A nanobody against a DUF4325 domain protein

The starting design is a nanobody that lays its CDR3 loop and one framework face along a helix of the target, a DUF4325 domain-containing protein from an Oxalobacteraceae bacterium. Every structure and outcome here is computed, and none is measured.

Target: MKPSLRTPNEIGIRFLGSRDRARELRHQVEKMLAESGEVTLDFSDIQVGQSFVDELVGVLLLVRGPGVLEQLIFKSCAPNVRAAIEFVVADRYDEYVRTRAH

Starting nanobody: QVQLQESGGGLVQPGGSLRLSCAASGRTFSDNSMSWFRQAPGKEREFVAVAPAGGGSAFYADSVQGRFTVSRDDAKNTVYLQMNSLKPEDTAVYYCAISEWENGRISFPYWGQGTQVTVSS

The predicted pose of the binder on its target:
């Protein structure tokens, strides 16, 4: 986290989930990762589907590789949000390894 | 050394049933979610079911809801997938996976080798 920020690099996921909104947030997350190297994703007060999580987190994993998971903290996740994250991470991590192992 | 081994796959007619097992070894996973995924040839791997740690409610992909039941036996370090009313589109290699969560961080360090399920008339 950069000293100029008063809190950890944390984004609240407070909108009804859509792939378009996830894409906007992902671009913001990419900027924050470039500056601080660690981002907290706060899922308070929101229900999101797999397509939202895939666009926000899955695309990051495919583009940057599995090491990005060490730079992400998932906060306030309801059980269905955890399950969605677990699926997306597993699916895209495996895809990344297969496409790079050749 | 952690290993996951799926079993119970095979050839079955449409409408039939199969029960898959995934036995974990190397350490205990009672505090971890245990999940099933599947991948058909030429398609992306997809989520099937998750059995959360601590006796939470299972979650299912819409495509299998009401037909598949995930369960676990923590004493045997094993997760199961009961598949009923099987359809040709359920044909895939089925994988079990175990996630780890620590202080808000997730990783998927453990995957099985897969077991083939073929539903054919």

Numbering runs sequentially along each chain, with no antibody scheme. The binder's Trp101 and Ile106 lie between the target's helix and its strand residue Phe74, while the binder's Arg105 forms a salt bridge with target Glu38. Farther along the helix, framework residues Phe37, Phe47 and Trp111 cover the target's Phe87 and Ala90. All edits are to the binder.

The first step changes valine 50 to tyrosine in CDR2, and the predicted interaction is greatly reinforced. Valine only grazes the target's Ala83 and Glu86, whereas tyrosine rests on both and hydrogen-bonds to the glutamate. Its reach and hydroxyl probably explain the gain, and this becomes the current lead.

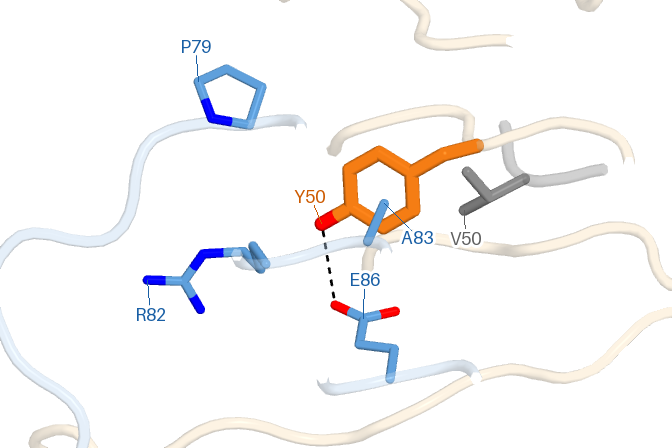
Valine 50 to tyrosine near target Ala83 and Glu86, with the old side chain gray, the new one orange and target residues blue. The close-ups each come from a single predicted structure, whose polar contacts are dashed; the description keeps to bonds found in a majority of the models.

Next come serine 33 to tyrosine in CDR1 and phenylalanine 59 to threonine in CDR2, a pair computed to be strongly detrimental. Tyr33 trades serine's hydrogen bond to target Glu86 for one to target Arg82 and leans on both. Thr59 leaves the target's Asn80, and framework contacts with its Phe87 and Ala90 are reshuffled. Either edit could be responsible, and neither is kept.

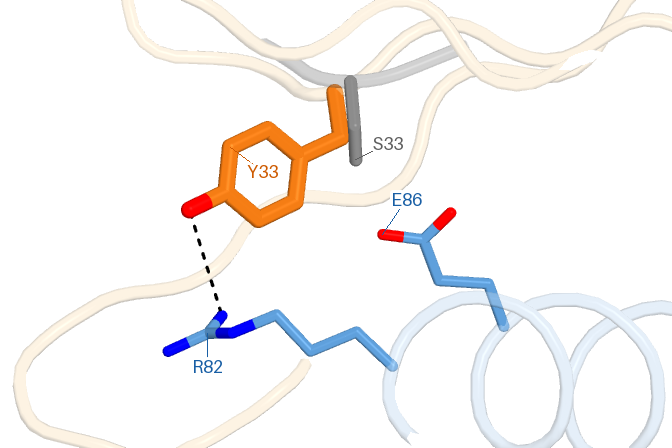
Serine 33 to tyrosine beside target Arg82 and Glu86.

Our model suggests that tyrosine 50 to valine, with tryptophan 101 to isoleucine in CDR3, greatly hinders recognition. Tryptophan spans the target's Phe74, Arg82, Ile85 and Glu86, but isoleucine retains only Arg82. Both replaced side chains had hydrogen-bonded to that glutamate. Since the edit at 50 also undoes the earlier gain, the tryptophan's share is uncertain. The current lead stands.

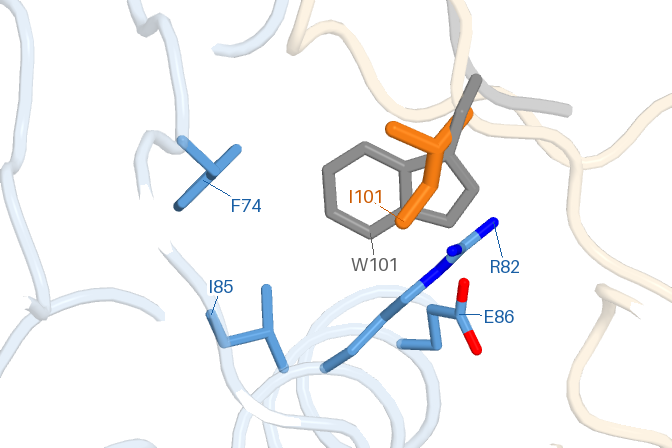
Tryptophan 101 to isoleucine among target Phe74, Arg82, Ile85 and Glu86.

Following glycine 104 to asparagine and phenylalanine 108 to proline, both in CDR3, the binder is predicted to bind more strongly. Asn104 preserves the backbone hydrogen bond with target Phe74 and adds a hydrogen bond to target Arg82. Pro108 gives up the target's Pro66 but stays on its Leu69 and Tyr93, and may stiffen the loop. The credit cannot be divided, and both edits join the current lead.

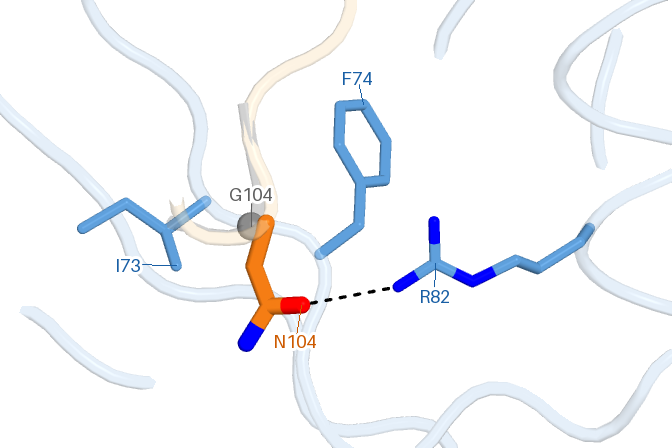
Glycine 104 to asparagine near target Ile73, Phe74 and Arg82.

Given tyrosine 50 to isoleucine and tryptophan 101 to tyrosine, predicted binding drops sharply. Ile50 touches the target's Ala83 but not its Glu86. Tyr101 reaches the target's Arg82 and Glu86, yet lacks tryptophan's hydrogen bond and its hold on Phe74 and Ile85. A smaller ring seems unable to span this site, although the paired edit clouds the inference. Both are dropped.

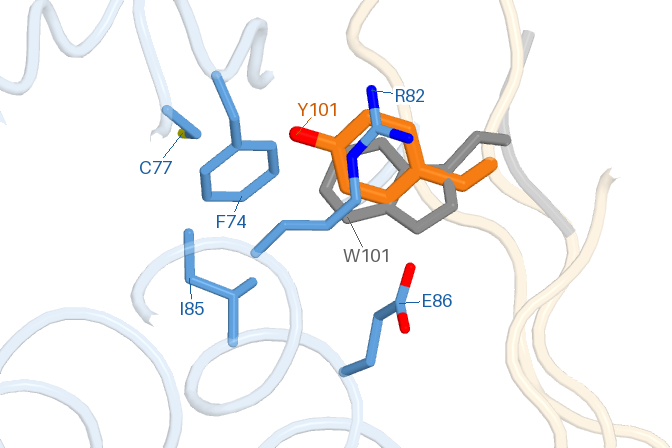
Tryptophan 101 to tyrosine among target Phe74, Arg82, Ile85 and Glu86.

With serine 33 to aspartate and tyrosine 50 to valine, predicted affinity goes up. Asp33 forms a salt bridge with target Arg82, despite sitting close to the like charge of target Glu86. Val50 again barely reaches the helix and Asn104 loses its bond to the arginine, but the binder's Phe47 and Phe59 settle onto target Ala83. The new charge pair plausibly helps offset the lost tyrosine. The current lead now carries Asp33, Asn104 and Pro108, with the original Val50.

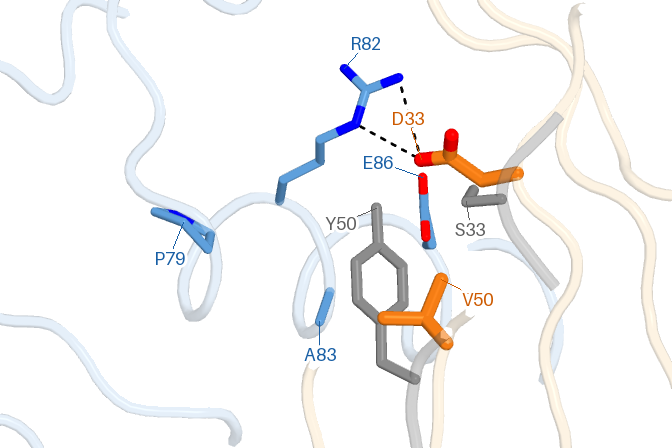
Tyrosine 50 to valine and serine 33 to aspartate near target Arg82, Ala83 and Glu86.

Due to aspartate 33 to valine alone, the modelled interaction is severely undermined. Valine still contacts target Glu86 but cannot pair with target Arg82, and the binder's Arg45 loses its salt bridge to target Asp91. This isolates position 33 and suggests that the aspartate's attraction to the arginine outweighs any repulsion from the glutamate. Asp33 stays.

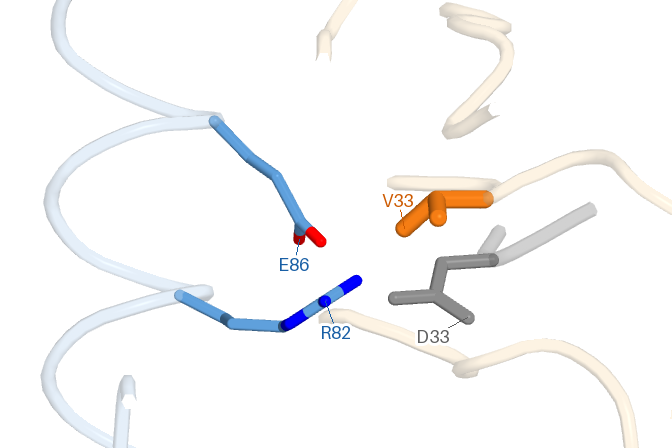
Aspartate 33 to valine beside target Arg82 and Glu86.

For phenylalanine 59 to leucine with serine 99 to glycine in CDR3, the computed verdict is detrimental. Leu59 keeps the target's Asn80 but swaps its Ala83 for Pro79, while Gly99 has no side chain to rest on target Glu86. Thinner coverage of the helix is a likely cause, and the current lead is unchanged.

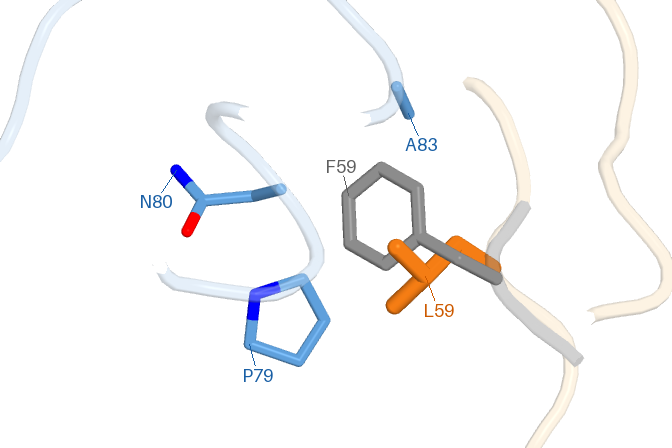
Phenylalanine 59 to leucine near target Pro79, Asn80 and Ala83.

The model suggests that proline 108 to tyrosine and proline 109 to valine hinder recognition. The prolines together cover the target's Leu69, Ala90 and Tyr93. Tyr108 retains only Tyr93 and Val109 only Ala90, while the binder's Ile106 slips off target Ile85. The rigid pair may hold CDR3 in a shape that fits this patch, and both prolines remain.

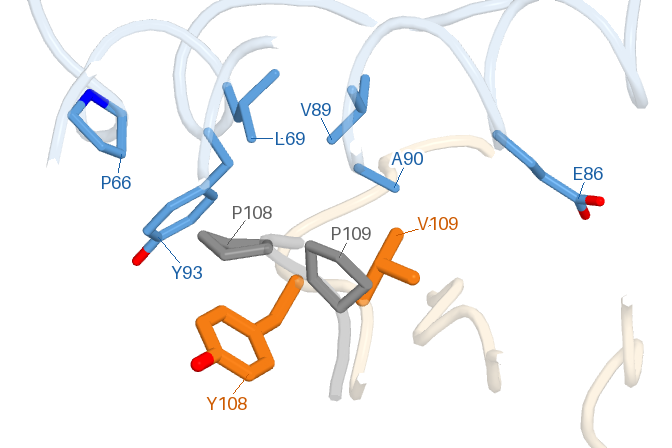
Proline 109 to valine and proline 108 to tyrosine near target Leu69, Ala90 and Tyr93.

After phenylalanine 59 to serine and proline 108 to isoleucine, the binder is expected to bind much more weakly. Ser59 makes no lasting contact where the ring covered the target's Asn80 and Ala83. Ile108 adds target Pro66 to the proline's contacts, but the salt bridges to target Arg82 and Asp91 disappear. Extra hydrophobic contact apparently cannot compensate, and the pair is discarded.

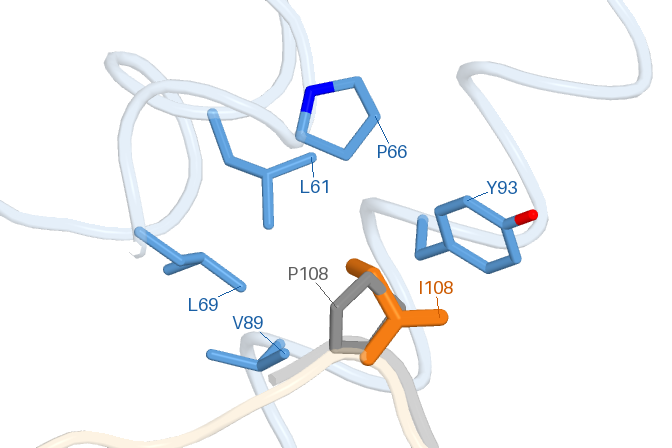
Proline 108 to isoleucine near target Pro66, Leu69 and Tyr93.

Computed binding, given aspartate 33 to glycine and isoleucine 106 to glutamate, falls steeply. Gly33 offers a backbone hydrogen bond to target Glu86 in place of the bridge to target Arg82. Glu106 loses the target's Phe74 and Ile85 and brings a charge into a largely nonpolar site beside that same glutamate. Both are plausible liabilities, despite a new salt bridge from binder Glu44 to target Arg98. Neither edit carries forward.

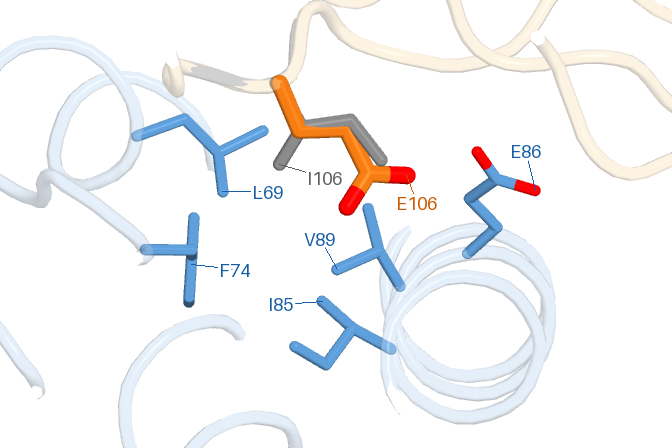
Isoleucine 106 to glutamate among target Phe74, Ile85, Glu86 and Val89.

For arginine 105 to glutamate, the affinity prediction points far down. Arginine pairs with the target's Glu38, hydrogen-bonds to its Glu70 backbone and lies against its Ile73. Glutamate keeps none of this, and the pose shifts, bringing the framework to target Gln50. The reversed charge is probably repelled by this acidic edge, which suggests Arg105 helps set the binder's orientation. It is retained.

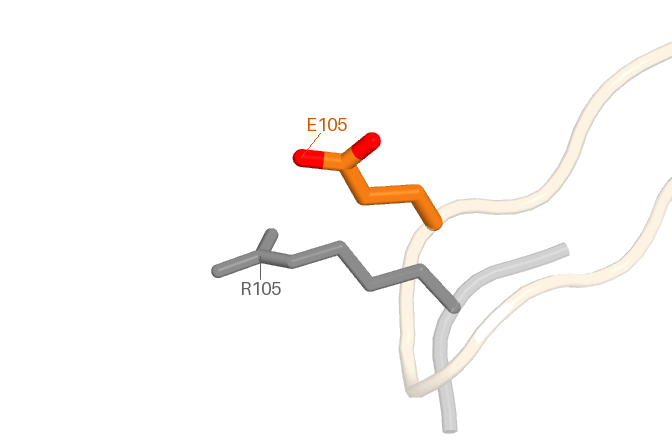
Arginine 105 to glutamate, with the old binder laid onto the new pose and no target residue close enough to draw.

With serine 35 to asparagine in CDR1 and isoleucine 106 to glycine, the predicted interaction is undermined. Position 35 barely meets the target either way. Gly106, however, gives up isoleucine's close fit against the target's Phe74, Ile85, Glu86 and Val89, and the pose moves. The missing hydrophobic side chain is the likelier cause, though it is not isolated. The current lead holds.

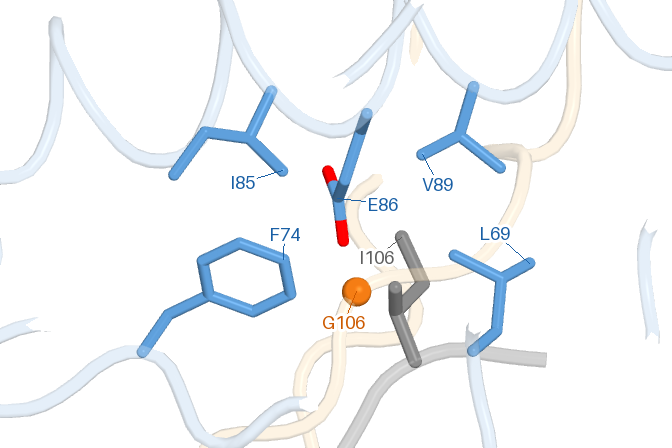
Isoleucine 106 to glycine among target Phe74, Ile85 and Val89.

Serine 99 to glutamine with asparagine 103 to aspartate, both in CDR3, is computed to be detrimental. Gln99 stays on target Glu86 and adds a hydrogen bond to its backbone, while position 103 only brushes target Ile73 before and after. The binder's Arg45 loses its bridge to target Asp91, but the local contacts do not explain the decline. The edits are set aside.

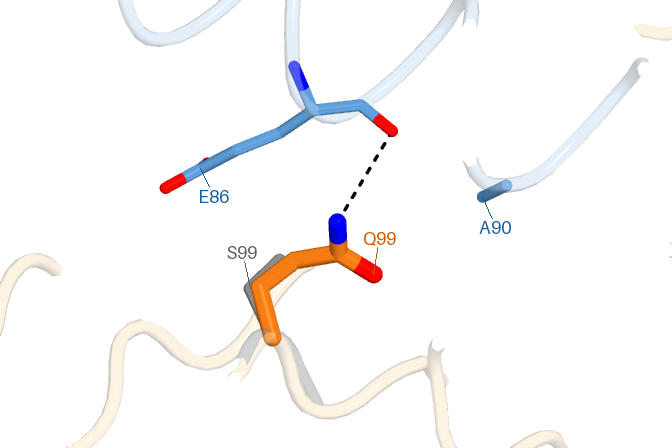
Serine 99 to glutamine near target Glu86 and Ala90.

Our model suggests that serine 99 to proline and serine 107 to glycine hinder recognition. Pro99 still rests on target Glu86, and position 107 remains marginal. Elsewhere, the binder's Pro108 leaves target Leu69, and contacts with target Ala83 and Asp91 are lost. Both edits alter backbone flexibility, so a change in loop shape is a reasonable guess. The serines stay.

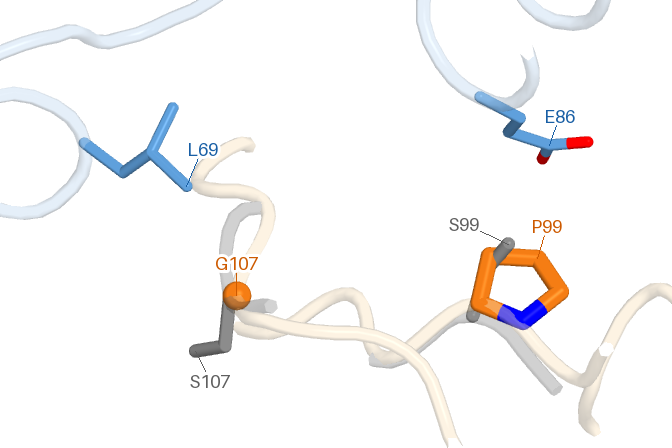
Serine 99 to proline and serine 107 to glycine near target Leu69 and Glu86.

Following serine 35 to proline and proline 109 to tyrosine, predicted binding is much weaker. Tyr109 keeps the target's Ala90 and hydrogen-bonds to its Glu86 backbone but leaves its Tyr93, and the binder's Phe47 comes off target Phe87. Pro35 hardly touches the target, though a proline there could disturb the nanobody's own strand. Neither edit is adopted.

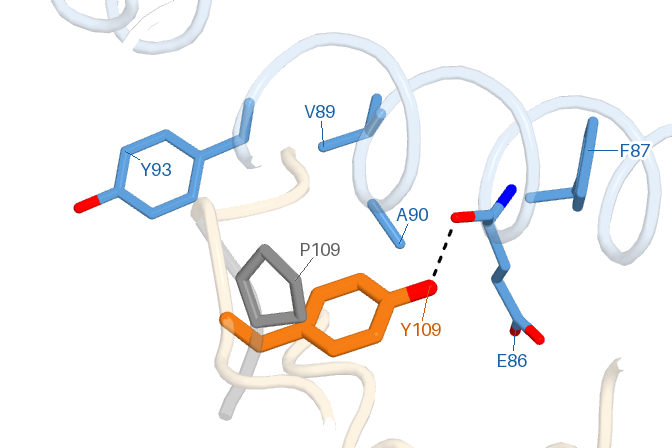
Proline 109 to tyrosine near target Glu86, Phe87, Ala90 and Tyr93.

The best design overall comes from the sixth step and carries serine 33 to aspartate, glycine 104 to asparagine and phenylalanine 108 to proline. It is predicted to bind far better than the start, with a confidently modelled interface.

Final nanobody: QVQLQESGGGLVQPGGSLRLSCAASGRTFSDNDMSWFRQAPGKEREFVAVAPAGGGSAFYADSVQGRFTVSRDDAKNTVYLQMNSLKPEDTAVYYCAISEWENNRISPPYWGQGTQVTVSS

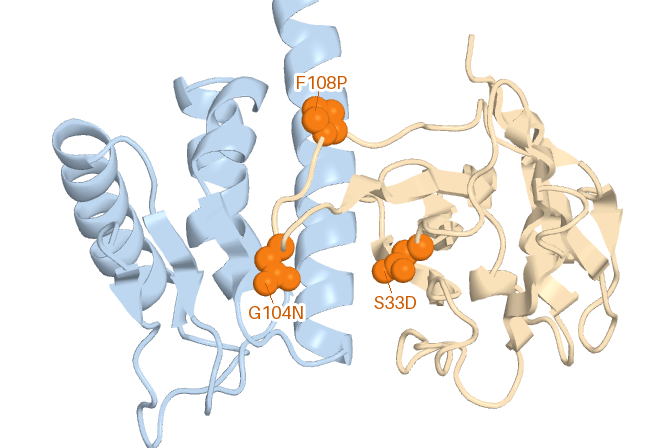
The final complex, with the target pale blue, the binder pale orange and side chains that differ from the start as orange spheres.

For this target, the predictions favor a hydrophobic core flanked by complementary charges. The core is the binder's Trp101 and Ile106, set against target Phe74 and Ile85, with the tryptophan hydrogen-bonded to target Glu86. The best-supported charges, each tested alone, are aspartate at binder position 33 for target Arg82 and arginine at 105 for target Glu38. The framework's Arg45, never edited, meets target Asp91 and Asp94, and its aromatics cover target Phe87 and Ala90.

With less certainty, the predictions favor phenylalanine at binder position 59, serine at 99, asparagine at 104 and prolines at 108 and 109. Tyrosine at 50 helps the starting design but is dispensable in the later one with Asp33. They argue against shrinking 59, 101 or 106, placing an acid at 105 or 106, and giving up the salt bridge from 33.